The target is ChrR, a bacterial negative regulator of transcription. Its binding site spans several strands and adjoining loops, where nonpolar side chains lie among charged ones.

Target sequence: MMQPIVLRDLKAMAADSELAWEPFRSGIDIFRLYPAEPNEAAAALLRYQPGASVPYHRHTGFEHILVLSGSQTDDNGTYTAGTLVVNPPGTRHTVKSLDGCIVLAIWAKPVQIEE

Starting binder, a helical miniprotein of 87 residues: DRVELARELAEHALSGRFAEVLREAKEEFVRENPGTEAADQMRVLYELFERSGSPEKFGRRLRSFVWGRSARIARVLRFAIEAFRSR

Co-folded model of the target and the binder:
Amino acid sequence: MMQPIVLRDLKAMAADSELAWEPFRSGIDIFRLYPAEPNEAAAALLRYQPGASVPYHRHTGFEHILVLSGSQTDDNGTYTAGTLVVNPPGTRHTVKSLDGCIVLAIWAKPVQIEE
Amino acid sequence: DRVELARELAEHALSGRFAEVLREAKEEFVRENPGTEAADQMRVLYELFERSGSPEKFGRRLRSFVWGRSARIARVLRFAIEAFRSR
């Protein structure tokens, strides 16, 4: 049985140069907070290099994005550290980070890229 | 399913020729599928291999890699496996 996970200073952890980032998308690394099956909920830190983007995509479940450092821009605005964005199912956007960012992402379900 | 494909690819990663075969497969796949999400996933799969430093670490990370990704990852994994089988 999995025990509770307590991350007491998430911003400091995300800034740690020794955090074991893995590649997620071109220009975007991920650090998963716990293992998850493909269609289960997930929580992770995402690190965007300057200029990195996610192509136009649809949210298939609620997605929560808390910006920890830097900024992230979508069709509705630019979000800086301390901002929580909640993307309900059925919403769509393109997202980018001009200068880079680190966010906490919590998904009910993975996004679907629409090309 | 994509978990089984990841296990199979991890077995091929133990081969001494895996690095070259995977690099060539990535180059071919990206060339044939420019600008697609699948090509992005193939590039990132190769990056995962390069950054892992050993076949054993790559195999462990590959299970995590397939979680939360779209169904397109299965196509990417199959292409890599077939490239190894055909060489």

The binder's third helix lies along target residues Trp21 to Ser26, and its fourth reaches the target loop from Ala36 to Pro38. Each variant is compared with its parent sequence, the best design up to that point. All structures and binding effects described here come from computation rather than measurement.

## Variant 1: positions 2, 47 and 69

The binder receives valine in place of Arg2, arginine in place of Glu47 and aspartate in place of Arg69. Arg2 grazes target Pro38, Glu47 rests on target Pro23 near Asp29, and Arg69 hydrogen-bonds to the target backbone at Pro23 and Phe24. Predictions suggest these mutations may render the binder far less potent. No reliable complex emerges, and the three effects cannot be separated.

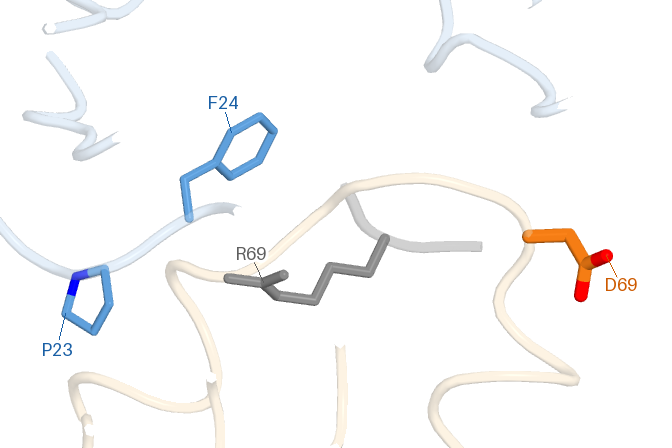
Aspartate (orange) in place of Arg69 (gray), overlaid on the parent's pose, with target Pro23 and Phe24 in blue. In every panel, a dashed line is a polar contact in that particular model; the discussion ignores those that don't recur across predictions.

## Variant 2: position 61

Arg61, in the binder's fourth helix, lies against target Glu22 and forms a salt bridge with it. If serine takes its place, the binder is predicted to bind far more strongly.

Ser61 hydrogen-bonds to Glu22, binder Leu48 now touches that glutamate, and binder Ser64 gains packing and a hydrogen bond at target Ala36. Binder Asp40 loses its hydrogen bonds to target Ser26, and binder Trp67 leaves target Pro38. Removing the arginine may let the helices settle differently, outweighing an exposed salt bridge. This variant becomes the parent sequence.

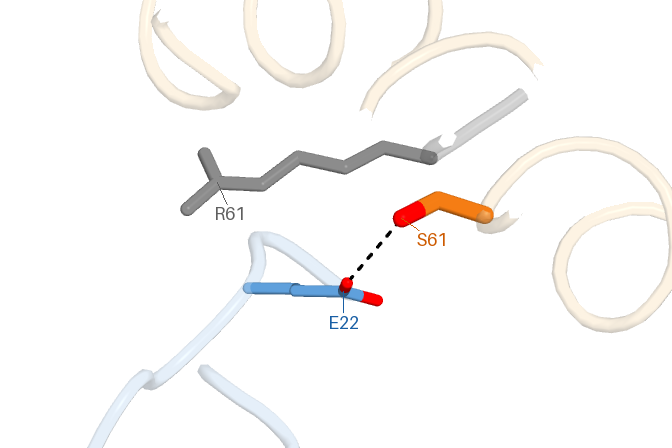
Serine in place of Arg61, with target Glu22.

## Variant 3: positions 47, 64 and 69

Phenylalanine replaces Glu47, aspartate replaces Ser64 and lysine replaces Arg69. On the target, Glu47 touches Pro23, Ser64 nestles against Arg32 and Ala36, and Arg69 bonds to the Phe24 backbone. Following these mutations, the target is expected to be bound far worse than by the parent. No dependable structure shows which is responsible.

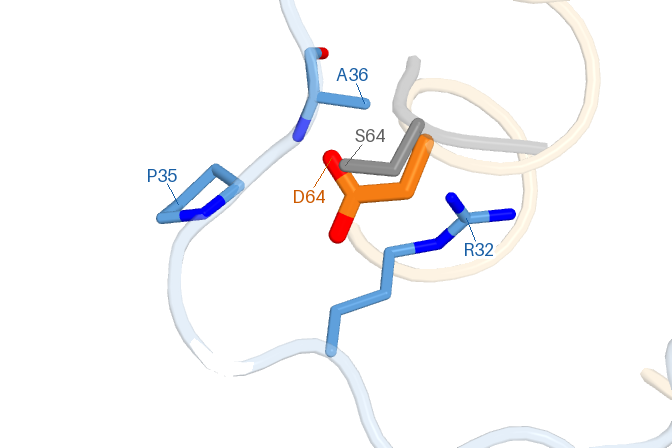
Aspartate in place of Ser64, overlaid beside target Arg32, Pro35 and Ala36.

## Variant 4: position 37

Alanine stands in place of binder Glu37, a third-helix residue that forms a salt bridge with target Arg25. The mutation is predicted to render the binder far less potent. Its placement becomes uncertain, suggesting that this charge pair, which alanine cannot make, anchors the helix.

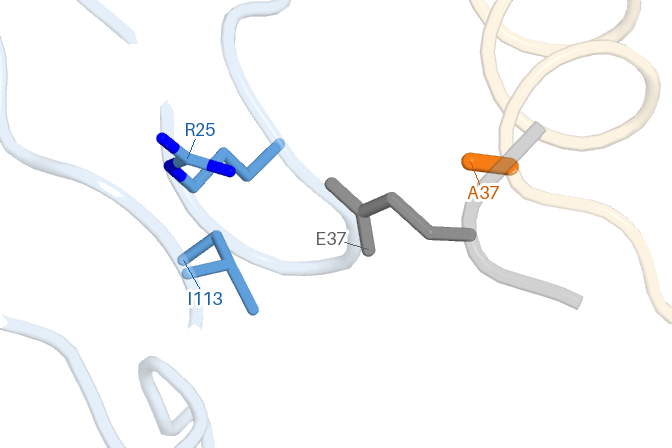
Alanine in place of binder Glu37, with target Arg25 and Ile113.

## Variant 5: position 51

Binder Arg51 pairs with target Asp29, lies against Pro23 and hydrogen-bonds to the Trp21 backbone. If tyrosine takes its place, binding is expected to be much weaker. No convincing complex results. A tyrosine ring can cover a proline, but it probably cannot replace arginine's positive charge and hydrogen-bonding geometry.

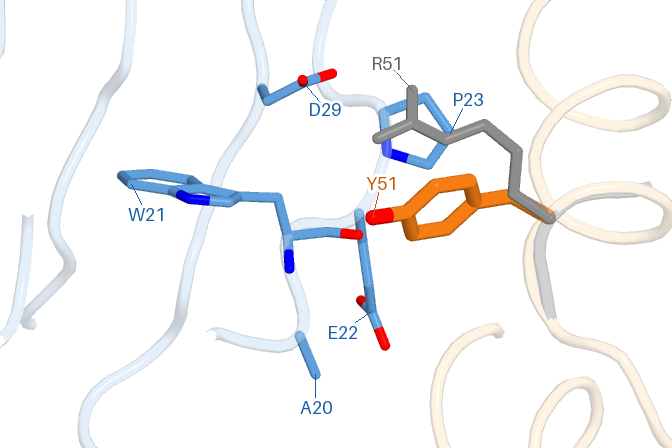
Tyrosine in place of Arg51, overlaid beside target Trp21, Pro23 and Asp29.

## Variant 6: position 48

Glutamate replaces Leu48, which extends from the binder's third helix onto target Glu22 and Pro23. Following this mutation, predicted binding is far worse, with no settled arrangement of the two proteins. The likely cost is twofold: a nonpolar contact is lost, and a negative charge arrives beside Glu22.

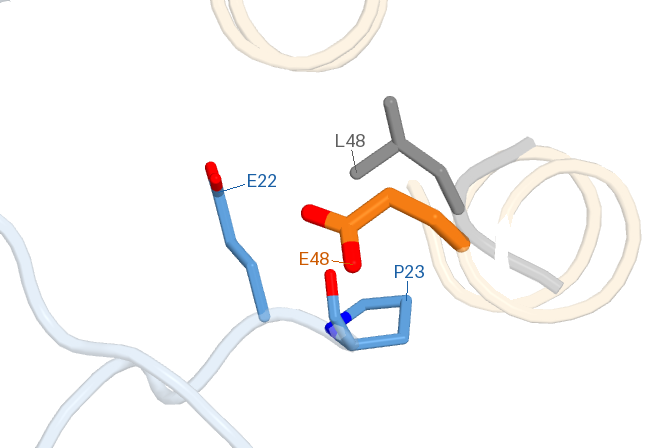
Glutamate in place of Leu48, overlaid beside target Glu22 and Pro23.

## Variant 7: positions 37, 48 and 64

The binder has aspartate in place of Glu37, valine in place of Leu48 and tyrosine in place of Ser64. The original residues meet target Arg25, Glu22 and Pro23, and Arg32 and Ala36, respectively. Together the mutations are predicted to make the binder far less potent. New contacts are unresolved, but the shortened side chains may fall short of their partners, and tyrosine may crowd its own.

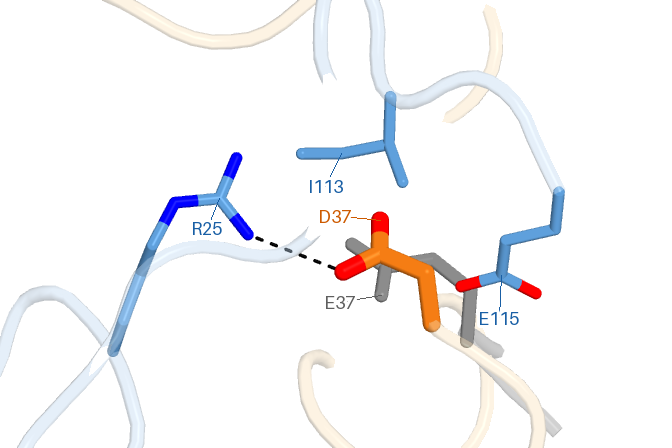
Aspartate in place of binder Glu37, with target Arg25, Ile113 and Glu115.

## Variant 8: positions 44, 57 and 64

Phenylalanine replaces Val44, glycine replaces Lys57 and tyrosine replaces Ser64. Val44 covers target Pro23, Phe24 and Arg25, Lys57 brushes target Ala20 and Glu22, and Ser64 adjoins target Arg32 and Ala36. If so altered, the binder is expected to bind much less strongly. It finds no clear position, perhaps because aromatic rings overfill spaces suited to smaller residues, or because glycine loosens the helix.

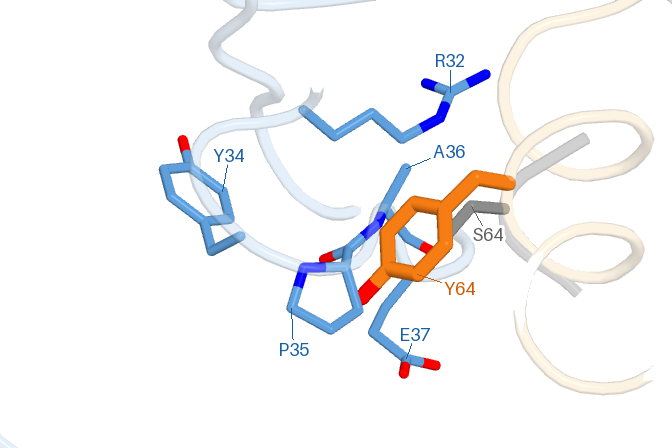
Tyrosine in place of Ser64, overlaid beside target Arg32, Tyr34 and Ala36.

## Variant 9: positions 44, 51 and 61

Isoleucine replaces Val44, methionine replaces Arg51 and lysine replaces Ser61. All three original residues contact the target stretch from Trp21 to Arg25, and Arg51 also reaches target Asp29. Following these mutations, modelled binding is far worse and the interface is poorly defined. Losing the Asp29 salt bridge is a plausible cause, though it is not isolated here.

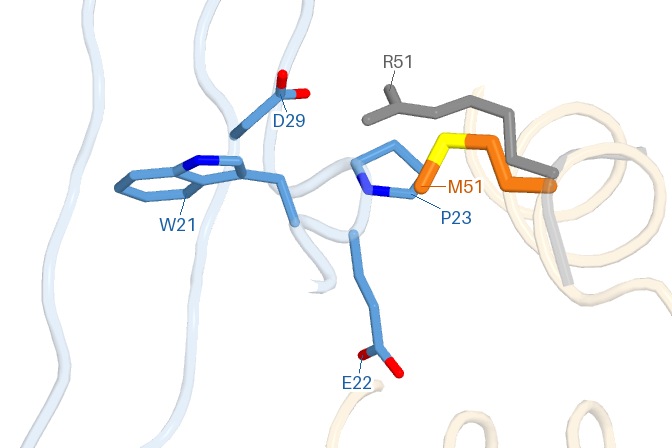
Methionine in place of Arg51, overlaid beside target Trp21, Pro23 and Asp29.

## Variant 10: position 69

Glutamate stands in place of Arg69, a binder loop residue that hydrogen-bonds to the backbone of target Phe24. This is predicted to leave the binder far less potent, without a reliable docking position. A glutamate side chain cannot donate a hydrogen bond to a backbone carbonyl, which probably explains the loss.

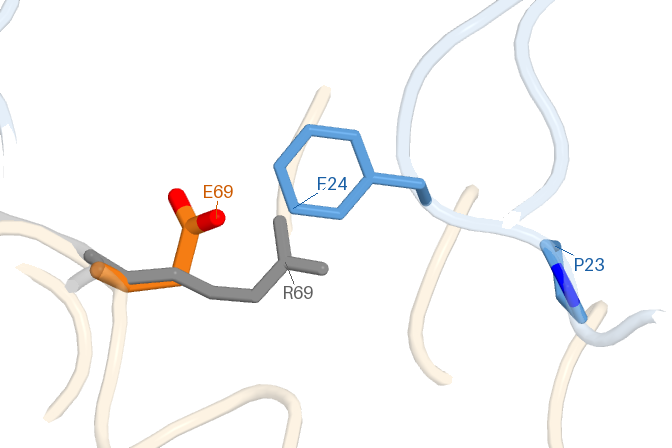
Glutamate in place of Arg69, overlaid beside target Pro23 and Phe24.

## Variant 11: positions 37, 48 and 64

The binder takes alanine in place of Glu37, glutamate in place of Leu48 and arginine in place of Ser64, residues whose target partners include Arg25, Pro23 and Arg32, respectively. If all three change, binding is expected to be far weaker. No trustworthy complex forms. The first two mutations are each unfavorable alone, so the arginine's share is unknown.

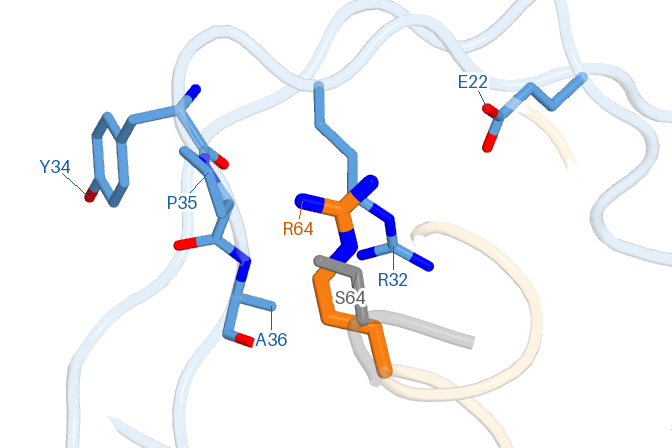
Arginine in place of Ser64, overlaid beside target Glu22, Arg32 and Ala36.

## Variant 12: position 64

Tyrosine in place of Ser64 is now the only mutation. This fourth-helix serine touches target Arg32 and Ala36 and hydrogen-bonds to the latter's backbone. Following the exchange, the target is predicted to be bound far worse. The binder cannot be placed with confidence, probably because the ring is too large for so close an approach.

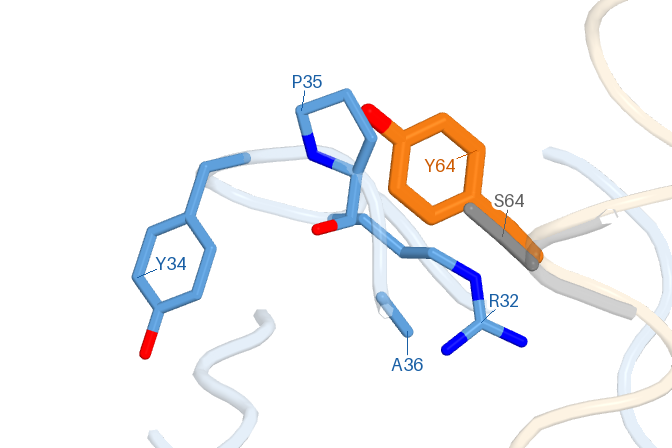
Tyrosine in place of Ser64, overlaid beside target Arg32, Tyr34, Pro35 and Ala36.

## Variant 13: positions 37, 57 and 69

Aspartate replaces binder Glu37, glutamate replaces Lys57 and lysine replaces Arg69. Glu37 pairs with target Arg25, Lys57 skims target Ala20 and Glu22, and Arg69 bonds to target Phe24. The mutations are computed to render the binder far less potent, leaving its contacts uncertain. Two preserve charge, so reach and shape may matter, although repulsion between Glu57 and target Glu22 could also contribute.

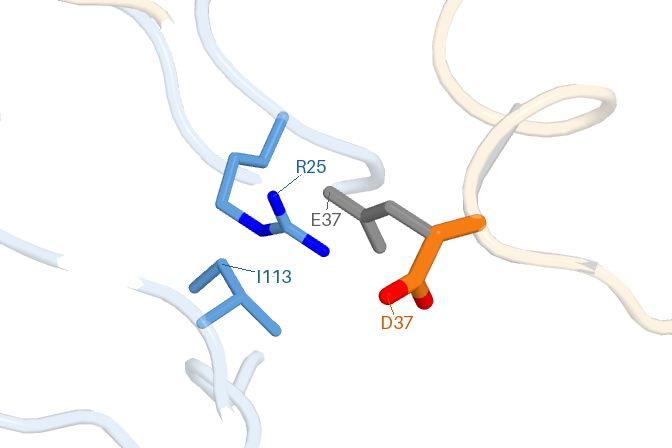
Aspartate in place of binder Glu37, overlaid beside target Arg25 and Ile113.

## Variant 14: positions 3, 61 and 68

Alanine replaces Val3, lysine replaces Ser61 and aspartate replaces Gly68. Val3 touches target Pro38, Ser61 hydrogen-bonds to target Glu22, and Gly68 only grazes target Pro110 and Val111. If the binder carries these mutations, it is predicted to bind far more strongly.

Asp68, at the end of the fourth helix, lies against target Phe24 and forms a salt bridge with target Arg32. Lys61 rests on Glu22, while Ala3 has no steady contact. Elsewhere, binder Glu37, Asp40 and Trp67 gain contacts with target Glu115, Ser26 and Pro38, respectively. Binder Leu48 leaves Glu22, and binder Ser64 and Trp67 give up hydrogen bonds to target Arg32 and Glu37. The new salt bridge is an attractive explanation, but no single mutation can be credited. All three pass into the new parent sequence.

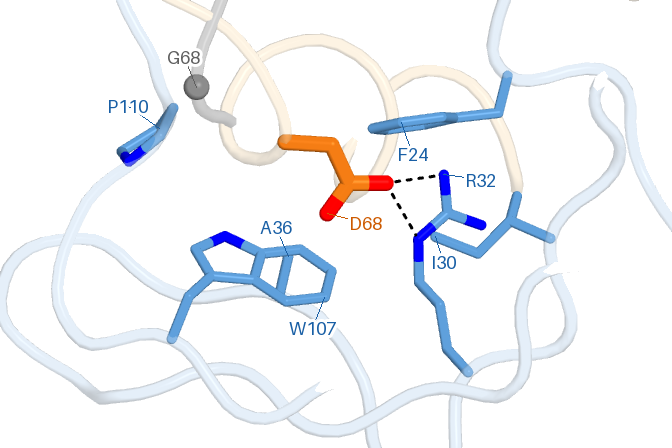
Aspartate in place of Gly68, with target Phe24, Ile30, Arg32 and Trp107.

## Variant 15: positions 48, 68 and 70

Methionine replaces Leu48, and alanine replaces both Asp68 and Ser70. Leu48 covers target Pro23, Asp68 engages target Phe24 and Arg32, and Ser70 lightly touches target Pro110 and Val111. Following these mutations, predicted binding is far worse than the parent's. No clear complex remains. Loss of the Arg32 salt bridge may contribute, alongside the other changes.

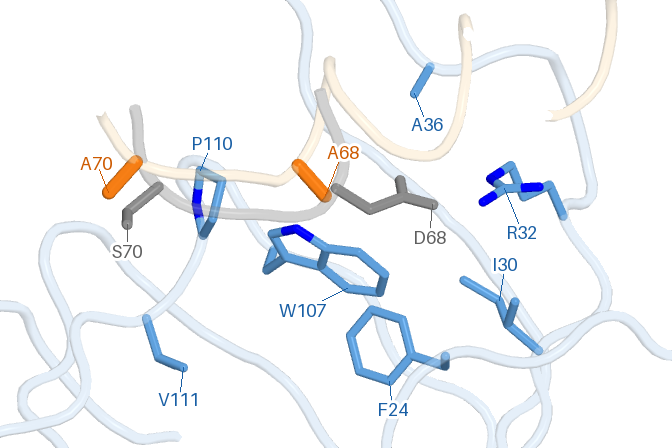
Alanines in place of Asp68 and Ser70, overlaid beside target Phe24, Arg32, Pro110 and Val111.

## Variant 16: positions 37, 51 and 68

The binder has histidine in place of Glu37, methionine in place of Arg51 and valine in place of Asp68. The original residues pair with target Arg25, Asp29 and Arg32, respectively. The mutations are expected to render the binder far less potent. Its position is undefined, probably because these salt bridges disappear together.

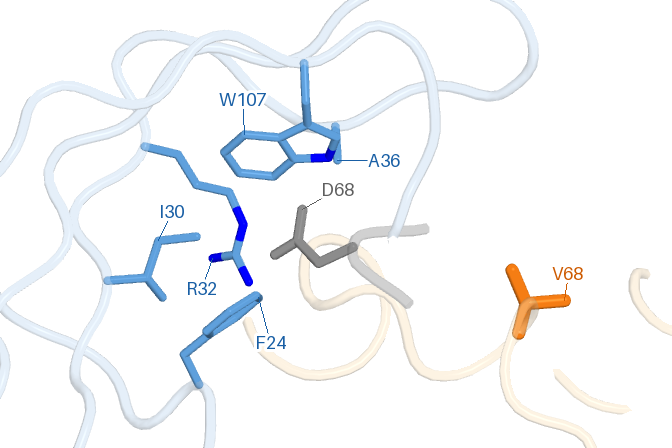
Valine in place of Asp68, overlaid beside target Phe24, Ile30 and Arg32.

## What ChrR asks of a binder

The best design is variant 14, predicted to bind far better than the starting binder, from which it differs by Ala3, Lys61 and Asp68.

Final sequence: DRAELARELAEHALSGRFAEVLREAKEEFVRENPGTEAADQMRVLYELFERSGSPEKFGRKLRSFVWDRSARIARVLRFAIEAFRSR

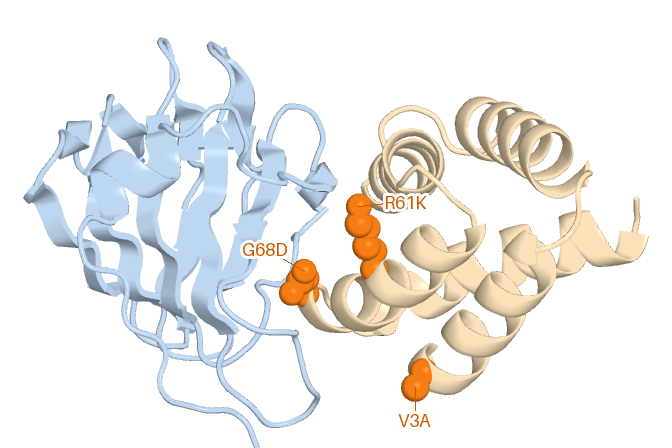
The final complex, with the target pale blue, the binder pale orange and the side chains that differ from the start as orange spheres.

On the binder's third helix, the predictions favor a nonpolar center flanked by complementary charges. Val44 and Leu48 cover target Pro23, while glutamate at 37 meets target Arg25 and arginine at 51 meets target Asp29. On the fourth helix and following loop, they favor a small serine at 64, close to target Ala36, and arginine at 69 to bond with the target backbone. Single mutations support the choices at 37, 48, 51, 64 and 69.

Aspartate at 68, facing target Arg32, also appears favorable, though it is tested only in combination. At binder position 61, serine is preferred to arginine and lysine occurs in the best design, so a salt bridge to target Glu22 seems dispensable. The predictions disfavor removing the charges at 37 or 51, placing an acid at 48 or 69, and adding bulk at 64.